# Nanobody variants against a Lactobacillales ribosomal-protein-alanine acetyltransferase

Target sequence: MKPVIEKMTQKSAVIVAQWHYPDEYSFYDMVADPEDYQELMDEEKRGDGYYQVTQSGMLIGFFVVEKTDRQEVVEVGLGMAPELTGQGNGLEFVKIILKYISRVTGSKKVLFDVAKFNIRAQKLYQKIGFEVVNYHEQKTNGGIYPFVLMAKSI

Starting nanobody: QVQLQESGGGLVQAGGSLRLSCTTSGFLSNVNIVSWFRQAPGEEREFVGAILALMGPTDYADSVKGRFTISRDNAKNTFYLQMNSLKTEDTAVYYCAAGTLRLDDDISDVTMDYWGQGTQVTVSS

Structure prediction before any mutation:
Amino acid sequence: MKPVIEKMTQKSAVIVAQWHYPDEYSFYDMVADPEDYQELMDEEKRGDGYYQVTQSGMLIGFFVVEKTDRQEVVEVGLGMAPELTGQGNGLEFVKIILKYISRVTGSKKVLFDVAKFNIRAQKLYQKIGFEVVNYHEQKTNGGIYPFVLMAKSI
Amino acid sequence: QVQLQESGGGLVQAGGSLRLSCTTSGFLSNVNIVSWFRQAPGEEREFVGAILALMGPTDYADSVKGRFTISRDNAKNTFYLQMNSLKTEDTAVYYCAAGTLRLDDDISDVTMDYWGQGTQVTVSS
């Protein structure tokens, strides 16, 4: 079954808001950052940038596209359903998202801003062709945490 | 519920210009592409061009490339079709439509969920 990508519905937003990731990956729970949670739950604040990915009628993940101050560069955040993580599903998931983003944005470059502890994601993105651009600290989740900015031309 | 309304049609001399507007009423949360189509008498409706709502990429039918431009206003409630260097074969009823681009869709072949009522454009020689 081919995955379906479409703008995130309120029903899917509610489901994503309840997702819980194991152990250190709970850093990515939507409730861990009240600003992200409020943006997700408010249909008008979500705007045009939130998308859901479904397969066989099941919500398998989501992504968020954010404009940057450079016209042909977008920043993307993504999340796979917790029960699908750690099982080798990430490569295909990221690839279909990049294909879709290329089509709907016309962007020439994608940025992923990845928590430094998340070595699993960093390795996956490097395998796909992302390269590290810089390291920085990010105010999120009620604190300041180290992040790695990764980029790929598309 | 999304409603689309075209305006700006009329009579224009060949070589002239005309700007059509497509005003949306309602929240566009379930669509990400707005397209223009046209239909001349006795012919099938044909794709003219489209704009993706998020970032504004556009695509056009070969017959109108370089002459027609699609844009969106900053309030995101109105889409425009600027038609320059008009020819008599551009005479048609013009429709705006909204839909969702799927992963493998051809932009010219997207199934549209919402359609306007159409506005007549007549190009005289």

The site on the acetyltransferase includes helical residues Glu43, Glu44 and Lys99 to Thr105, strand residues Glu6, Lys7, Tyr51, Val65, Lys67 and Val74, and loop residue Asp48. The nanobody starts with CDR1 near the target's Lys7 and Glu43, CDR2 against its valines, and CDR3 along its Tyr100 and Arg103. Numbering is sequential along each chain and follows no antibody scheme.

All structures and effects on binding come from prediction, not measurement. Each variant is made from, and compared with, the best design so far.

## Leucine in place of Ala53

With leucine at this CDR2 position, the nanobody is predicted to bind more tightly, and the substitution is carried forward. Like alanine, leucine only grazes target Asp48. Elsewhere, binder Asn32 gains a hydrogen bond to target Tyr51 and binder Pro57 loses contact with target Val104, so the benefit may be indirect.

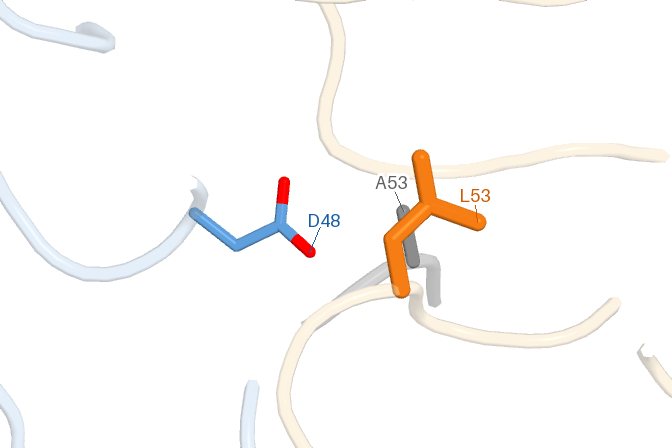
Leucine (orange) in place of Ala53 (gray), with target Asp48 in blue. Only one of the repeated predictions is pictured each time, with dashes for its possible hydrogen bonds; some don't hold up in repeat predictions, and the text doesn't count them.

## Glutamine in place of Met55

Glutamine at position 55 of CDR2 underperforms in silico and is dropped. Methionine lies against target Lys67, Val74 and Thr105, whereas the variant cannot be placed reliably. A polar amide probably suits this largely aliphatic surface less well.

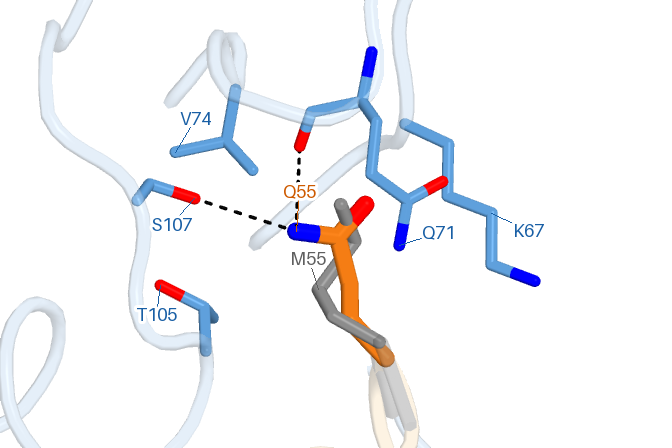
Glutamine in place of Met55, near target Lys67, Val74 and Thr105.

## Glutamine in place of Arg102

This CDR3 glutamine variant is predicted to bind more weakly, so arginine stays. The backbone hydrogen bond to target Arg103 gives way to glancing contacts with target Val4, Ile5, Tyr100 and Arg103. New packing by binder Leu54 and Thr100 does not compensate. Arginine may help position the loop's backbone.

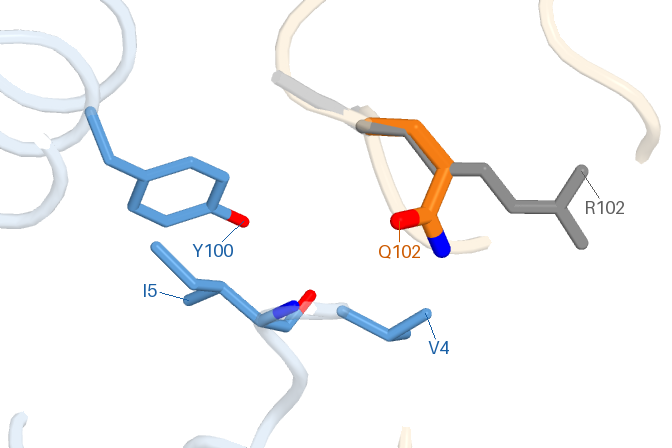
Glutamine in place of Arg102, with target Val4, Ile5 and Tyr100.

## Glutamine in place of Leu54

Putting glutamine at position 54 in CDR2 makes predicted binding far weaker. Leucine, which is kept, rests on target Asp48 and Val65 while its backbone hydrogen-bonds to target Lys67. The variant has no dependable binding geometry, perhaps because covering a valine with an amide is costly.

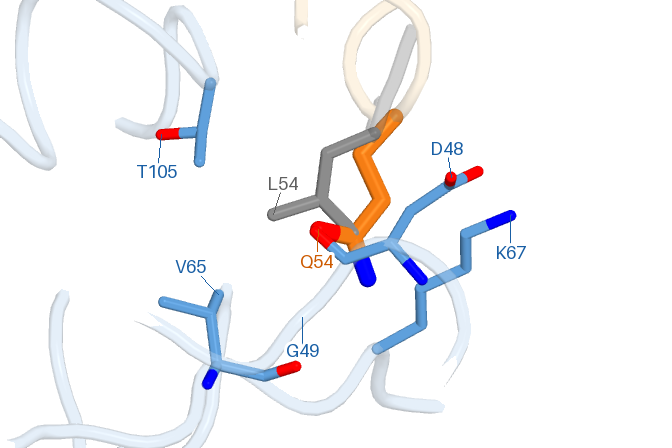
Glutamine in place of Leu54, overlaid on the earlier pose beside target Asp48, Val65 and Lys67.

## Asparagine in place of Leu54

Asparagine at the same position underperforms badly in silico and is discarded. Its contacts cannot be assigned with confidence. Since asparagine is close to leucine in size and branching, polarity next to target Val65 is a likelier problem than bulk.

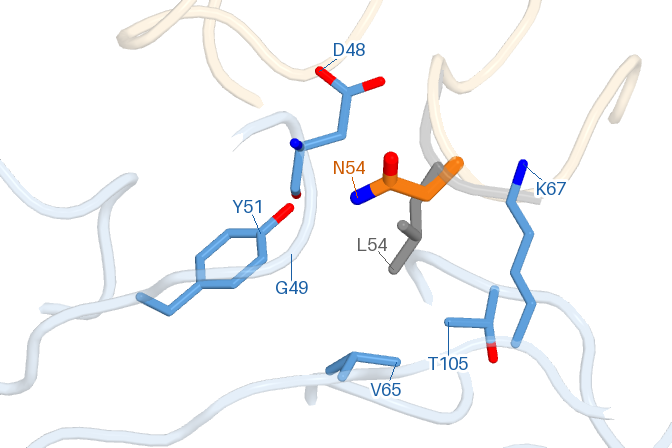
Asparagine in place of Leu54, overlaid on the earlier pose beside target Asp48, Tyr51 and Val65.

## Proline in place of Leu54

With proline here, the design is predicted to bind far more weakly, and leucine remains. No trustworthy complex emerges. Although nonpolar, proline has less reach toward target Val65, restricts the backbone and lacks an amide hydrogen, any of which could matter.

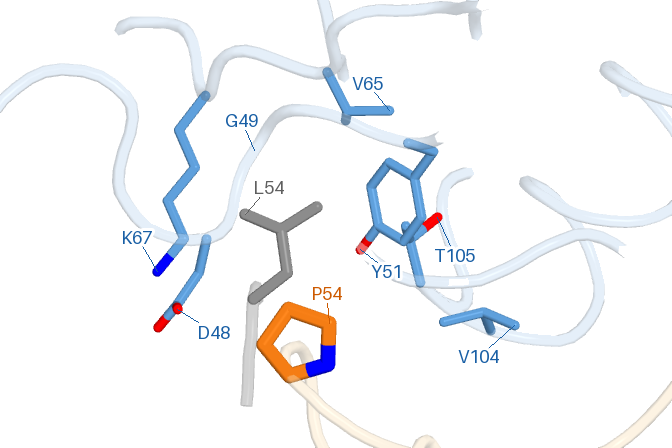
Proline in place of Leu54, among target Asp48, Val65 and Lys67.

## Aspartate in place of Phe27, tyrosine in place of Leu54

Aspartate in CDR1 together with tyrosine in CDR2 underperforms by a wide margin in silico, and neither is kept. Binder Phe27 normally leans on target Glu43 and Glu44, but this variant's placement is uncertain. Aspartate could repel those glutamates and tyrosine could crowd leucine's space; their effects cannot be separated.

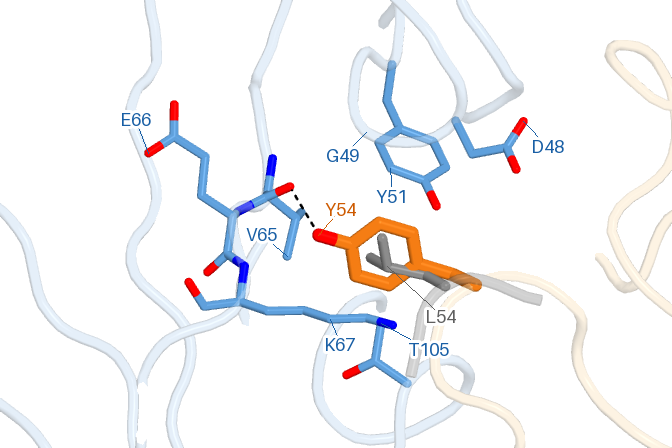
Tyrosine in place of Leu54, near target Asp48, Val65 and Lys67.

## Serine in place of Asn30

Serine at position 30 in CDR1 outperforms in silico, making this the best design so far. Asparagine only brushes target Lys7, and serine has no persistent target contact. Binder Phe27 gains packing against target Gly47, suggesting that the smaller residue lets the loop settle differently.

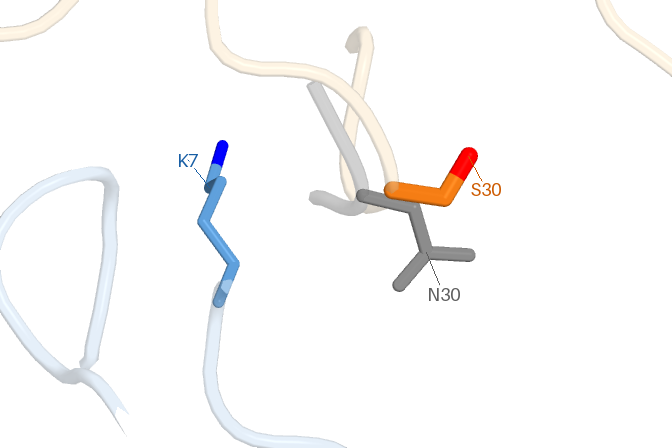
Serine in place of Asn30, with target Lys7.

## Lysine in place of Leu54

Far weaker binding is predicted for lysine at this CDR2 position, so it is rejected. Leucine now contacts target Asp48, Val65 and Thr105, while the lysine variant finds no convincing fit. Burying a charge probably costs more than pairing with the aspartate could repay.

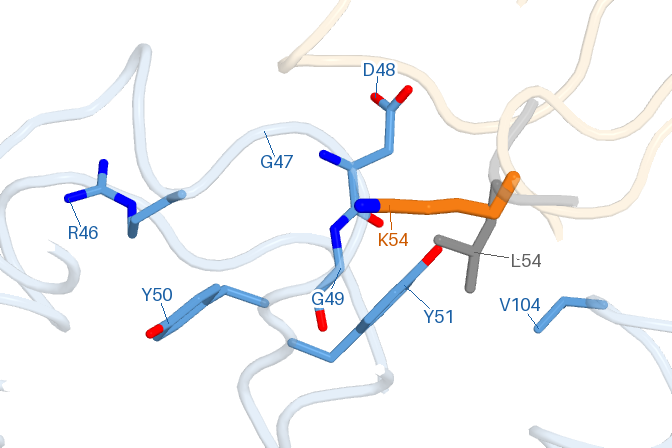
Lysine in place of Leu54, overlaid on the earlier pose beside target Asp48, Gly49 and Tyr51.

## Aspartate in place of Asn32

Aspartate at position 32 in CDR1 underperforms severely in silico, and asparagine is retained. Asparagine sits against target Lys7 and hydrogen-bonds to target Tyr100; the variant's arrangement is unresolved. The side chains are nearly identical in shape, which points to the added charge or the lost hydrogen-bond donor.

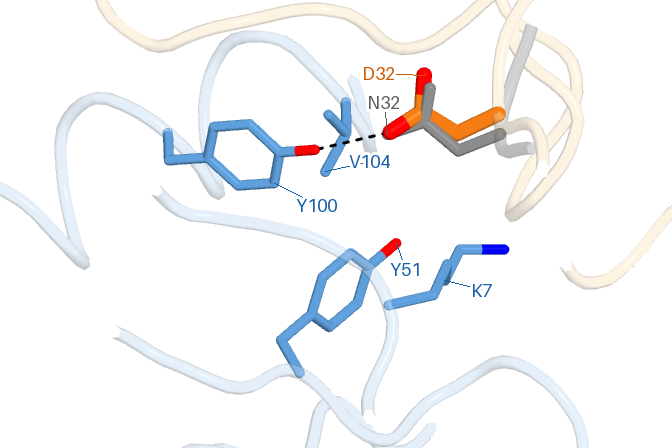
Aspartate in place of Asn32, among target Lys7, Tyr51 and Tyr100.

## Lysine in place of Pro57, glutamine in place of Thr100

Combining lysine in CDR2 with glutamine in CDR3 gives a variant predicted to bind more tightly, and both are carried forward. Lysine keeps proline's contact with target Thr105, adds target Gly106, and hydrogen-bonds to the backbone of target Arg103. Glutamine keeps threonine's contact with target Glu6 and reaches target Lys7, hydrogen-bonding to its backbone.

Meanwhile, binder Met55 gains packing against target Gln71, and binder Phe27 leaves target Gly47. Longer polar side chains plausibly help by reaching the target's main chain, but neither substitution can be credited alone.

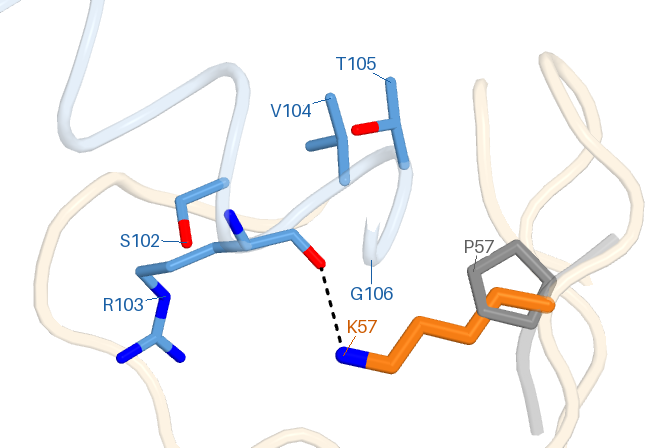
Lysine in place of Pro57, with target Arg103, Thr105 and Gly106.

## Tyrosine in place of Phe27, tryptophan in place of Met55

Tyrosine in CDR1 plus tryptophan in CDR2 greatly weakens predicted binding, so both are dropped. Tyrosine retains contact with target Glu44 and adds hydrogen bonds to the target backbone at Glu43 and Gly47. Tryptophan keeps methionine's packing partners but loses a backbone hydrogen bond to target Gln71, and binder Asn32 loses its bond to target Tyr51. The extra bulk may shift the loops, though the contacts do not fully explain so large a loss.

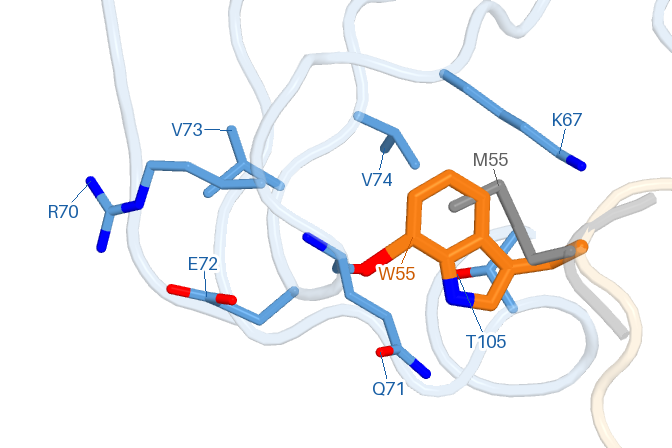
Tryptophan in place of Met55, near target Lys67, Gln71 and Val74.

## Tyrosine in place of Gln100, methionine in place of Leu103

This pairing of tyrosine and methionine in CDR3 underperforms heavily in silico and is set aside. Beforehand, glutamine engages target Glu6 and Lys7, while leucine lies on target Lys99 and Tyr100 with its backbone bonded to target Arg103. The variant cannot be positioned with confidence. Losing glutamine's amide, leucine's branched shape or both could be responsible.

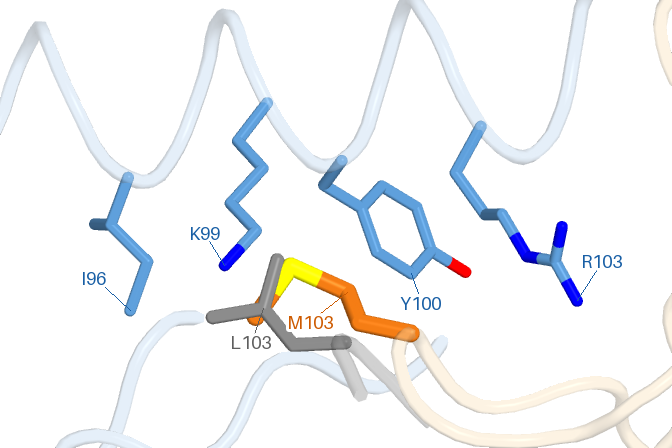
Methionine in place of Leu103, with target Ile96, Lys99, Tyr100 and Arg103.

## Arginine in place of Ser29

Arginine at position 29 in CDR1 leaves predicted binding about the same, so serine stays. Both rest against target Glu43, but serine's hydrogen bond to it is traded for a backbone bond to target Lys7. Binder Met55 also loses its backbone bond to target Gln71. No salt bridge appears, and the changes seem to balance.

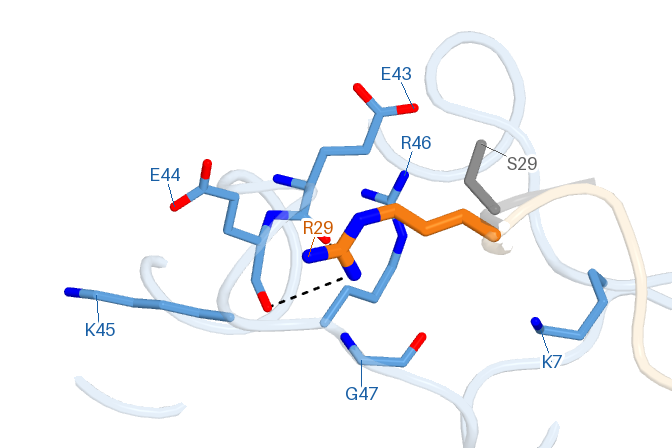
Arginine in place of Ser29, near target Lys7, Glu43 and Glu44.

## Glutamine in place of Asp105

With glutamine at this CDR3 position, the variant performs comparably in silico and is not adopted. Either residue hydrogen-bonds to target Arg103 through its own backbone, which may explain why the negative charge is dispensable.

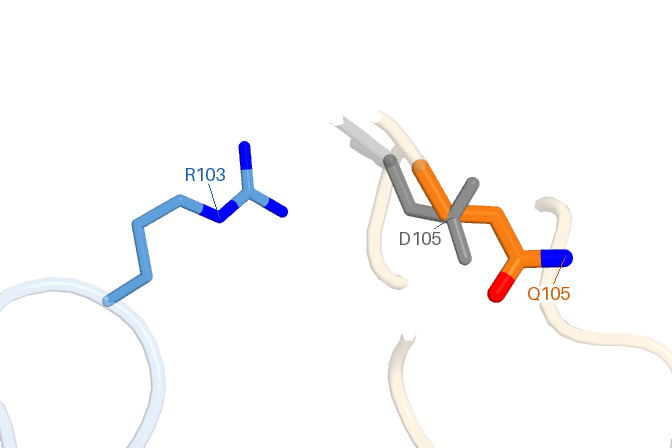
Glutamine in place of Asp105, beside target Arg103.

## Serine in place of Leu28, aspartate in place of Ser30

The variant carrying this serine and aspartate in CDR1 is predicted to bind far more weakly and is discarded. The outgoing residues only skim target Lys7. Binder Ser28 gains a backbone hydrogen bond to that lysine, while Asp30 has no lasting target contact.

However, binder Phe27 loses target Glu44 and binder Ser29 loses target Glu43. A salt bridge gained between binder Asp104 and target Lys99 does not make up the difference. Altered loop shape or repulsion from the glutamates may be the cause.

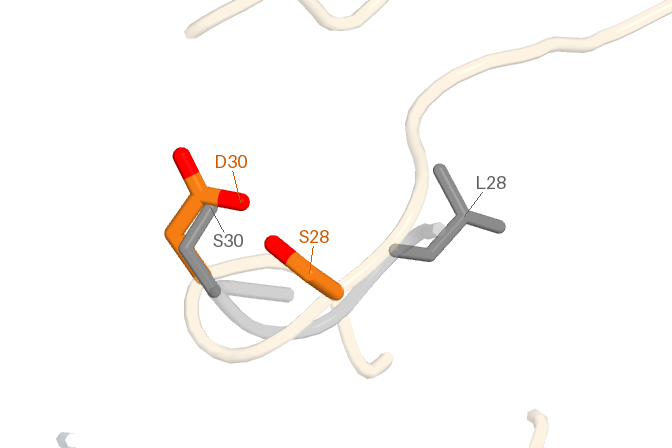
Serine in place of Leu28 and aspartate in place of Ser30, with no target residue close enough to draw.

## Aspartate in place of Leu101

Aspartate at position 101 in CDR3 underperforms sharply in silico, leaving leucine in place. Leucine's backbone hydrogen-bonds to target Tyr100, whereas the variant has no well-defined binding mode. A charge here may be hard to bury or may disturb the loop.

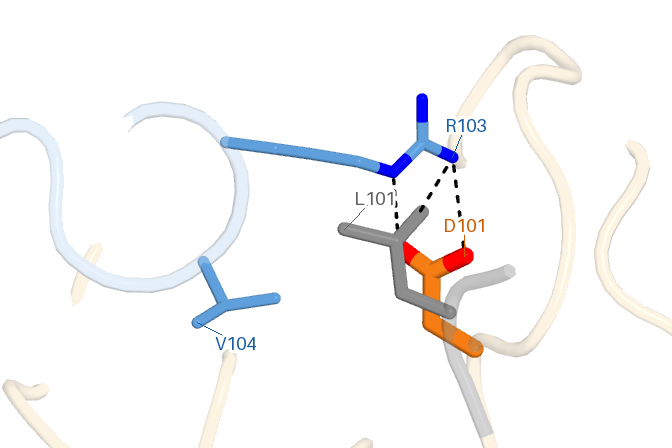
Aspartate in place of Leu101, near target Arg103 and Val104.

## Leucine in place of Met55, glutamate in place of Asp105

Leucine in CDR2 with glutamate in CDR3 makes little difference to predicted binding, and neither is adopted. Leucine keeps target Lys67, Val74 and Thr105 as partners and exchanges target Gln71 for Ser107. Glutamate preserves the backbone bond to target Arg103. Some packing is lost or rearranged at binder Ser29, Asn32 and Leu54, but the pair seems tolerated, perhaps because each conserves its position's chemistry.

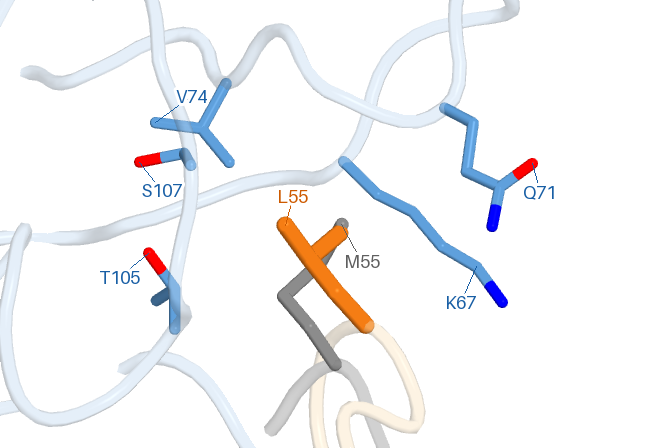
Leucine in place of Met55, among target Lys67, Val74 and Ser107.

## The best design and what the predictions favor

The best design overall has serine in place of Asn30, leucine in place of Ala53, lysine in place of Pro57 and glutamine in place of Thr100. It far outperforms the start in silico, with a moderately confident interface.

Final sequence: QVQLQESGGGLVQAGGSLRLSCTTSGFLSSVNIVSWFRQAPGEEREFVGAILLLMGKTDYADSVKGRFTISRDNAKNTFYLQMNSLKTEDTAVYYCAAGQLRLDDDISDVTMDYWGQGTQVTVSS

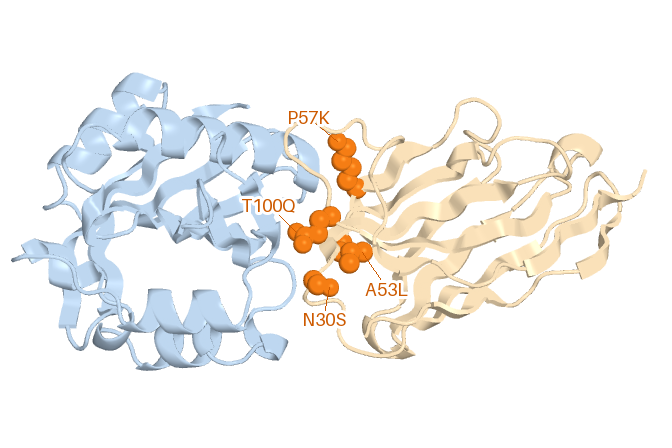
The final complex, with the target pale blue, the binder pale orange and side chains that differ from the start as orange spheres.

In CDR2, the predictions favor nonpolar, nonaromatic side chains over the target's valines: leucine at position 54 against target Val65, and methionine, or possibly leucine, at 55 against target Val74. In CDR1, they favor neutral Asn32 near target Tyr51 and Tyr100, with binder Phe27 and Ser29 meeting the target's glutamates. In CDR3, they favor keeping Leu101, Arg102 and, less certainly, Leu103, along with the loop's backbone bonds to target Tyr100 and Arg103. Binder Lys57 and Gln100, favored as a pair, add bonds to the target backbone, while binder positions 29 and 105 allow some variation.

The predictions disfavor polar residues or proline at binder position 54, glutamine at 55 or 102, and aspartate at 32 or 101. Every variant introducing a tyrosine or tryptophan also fares poorly, though always with a second substitution present.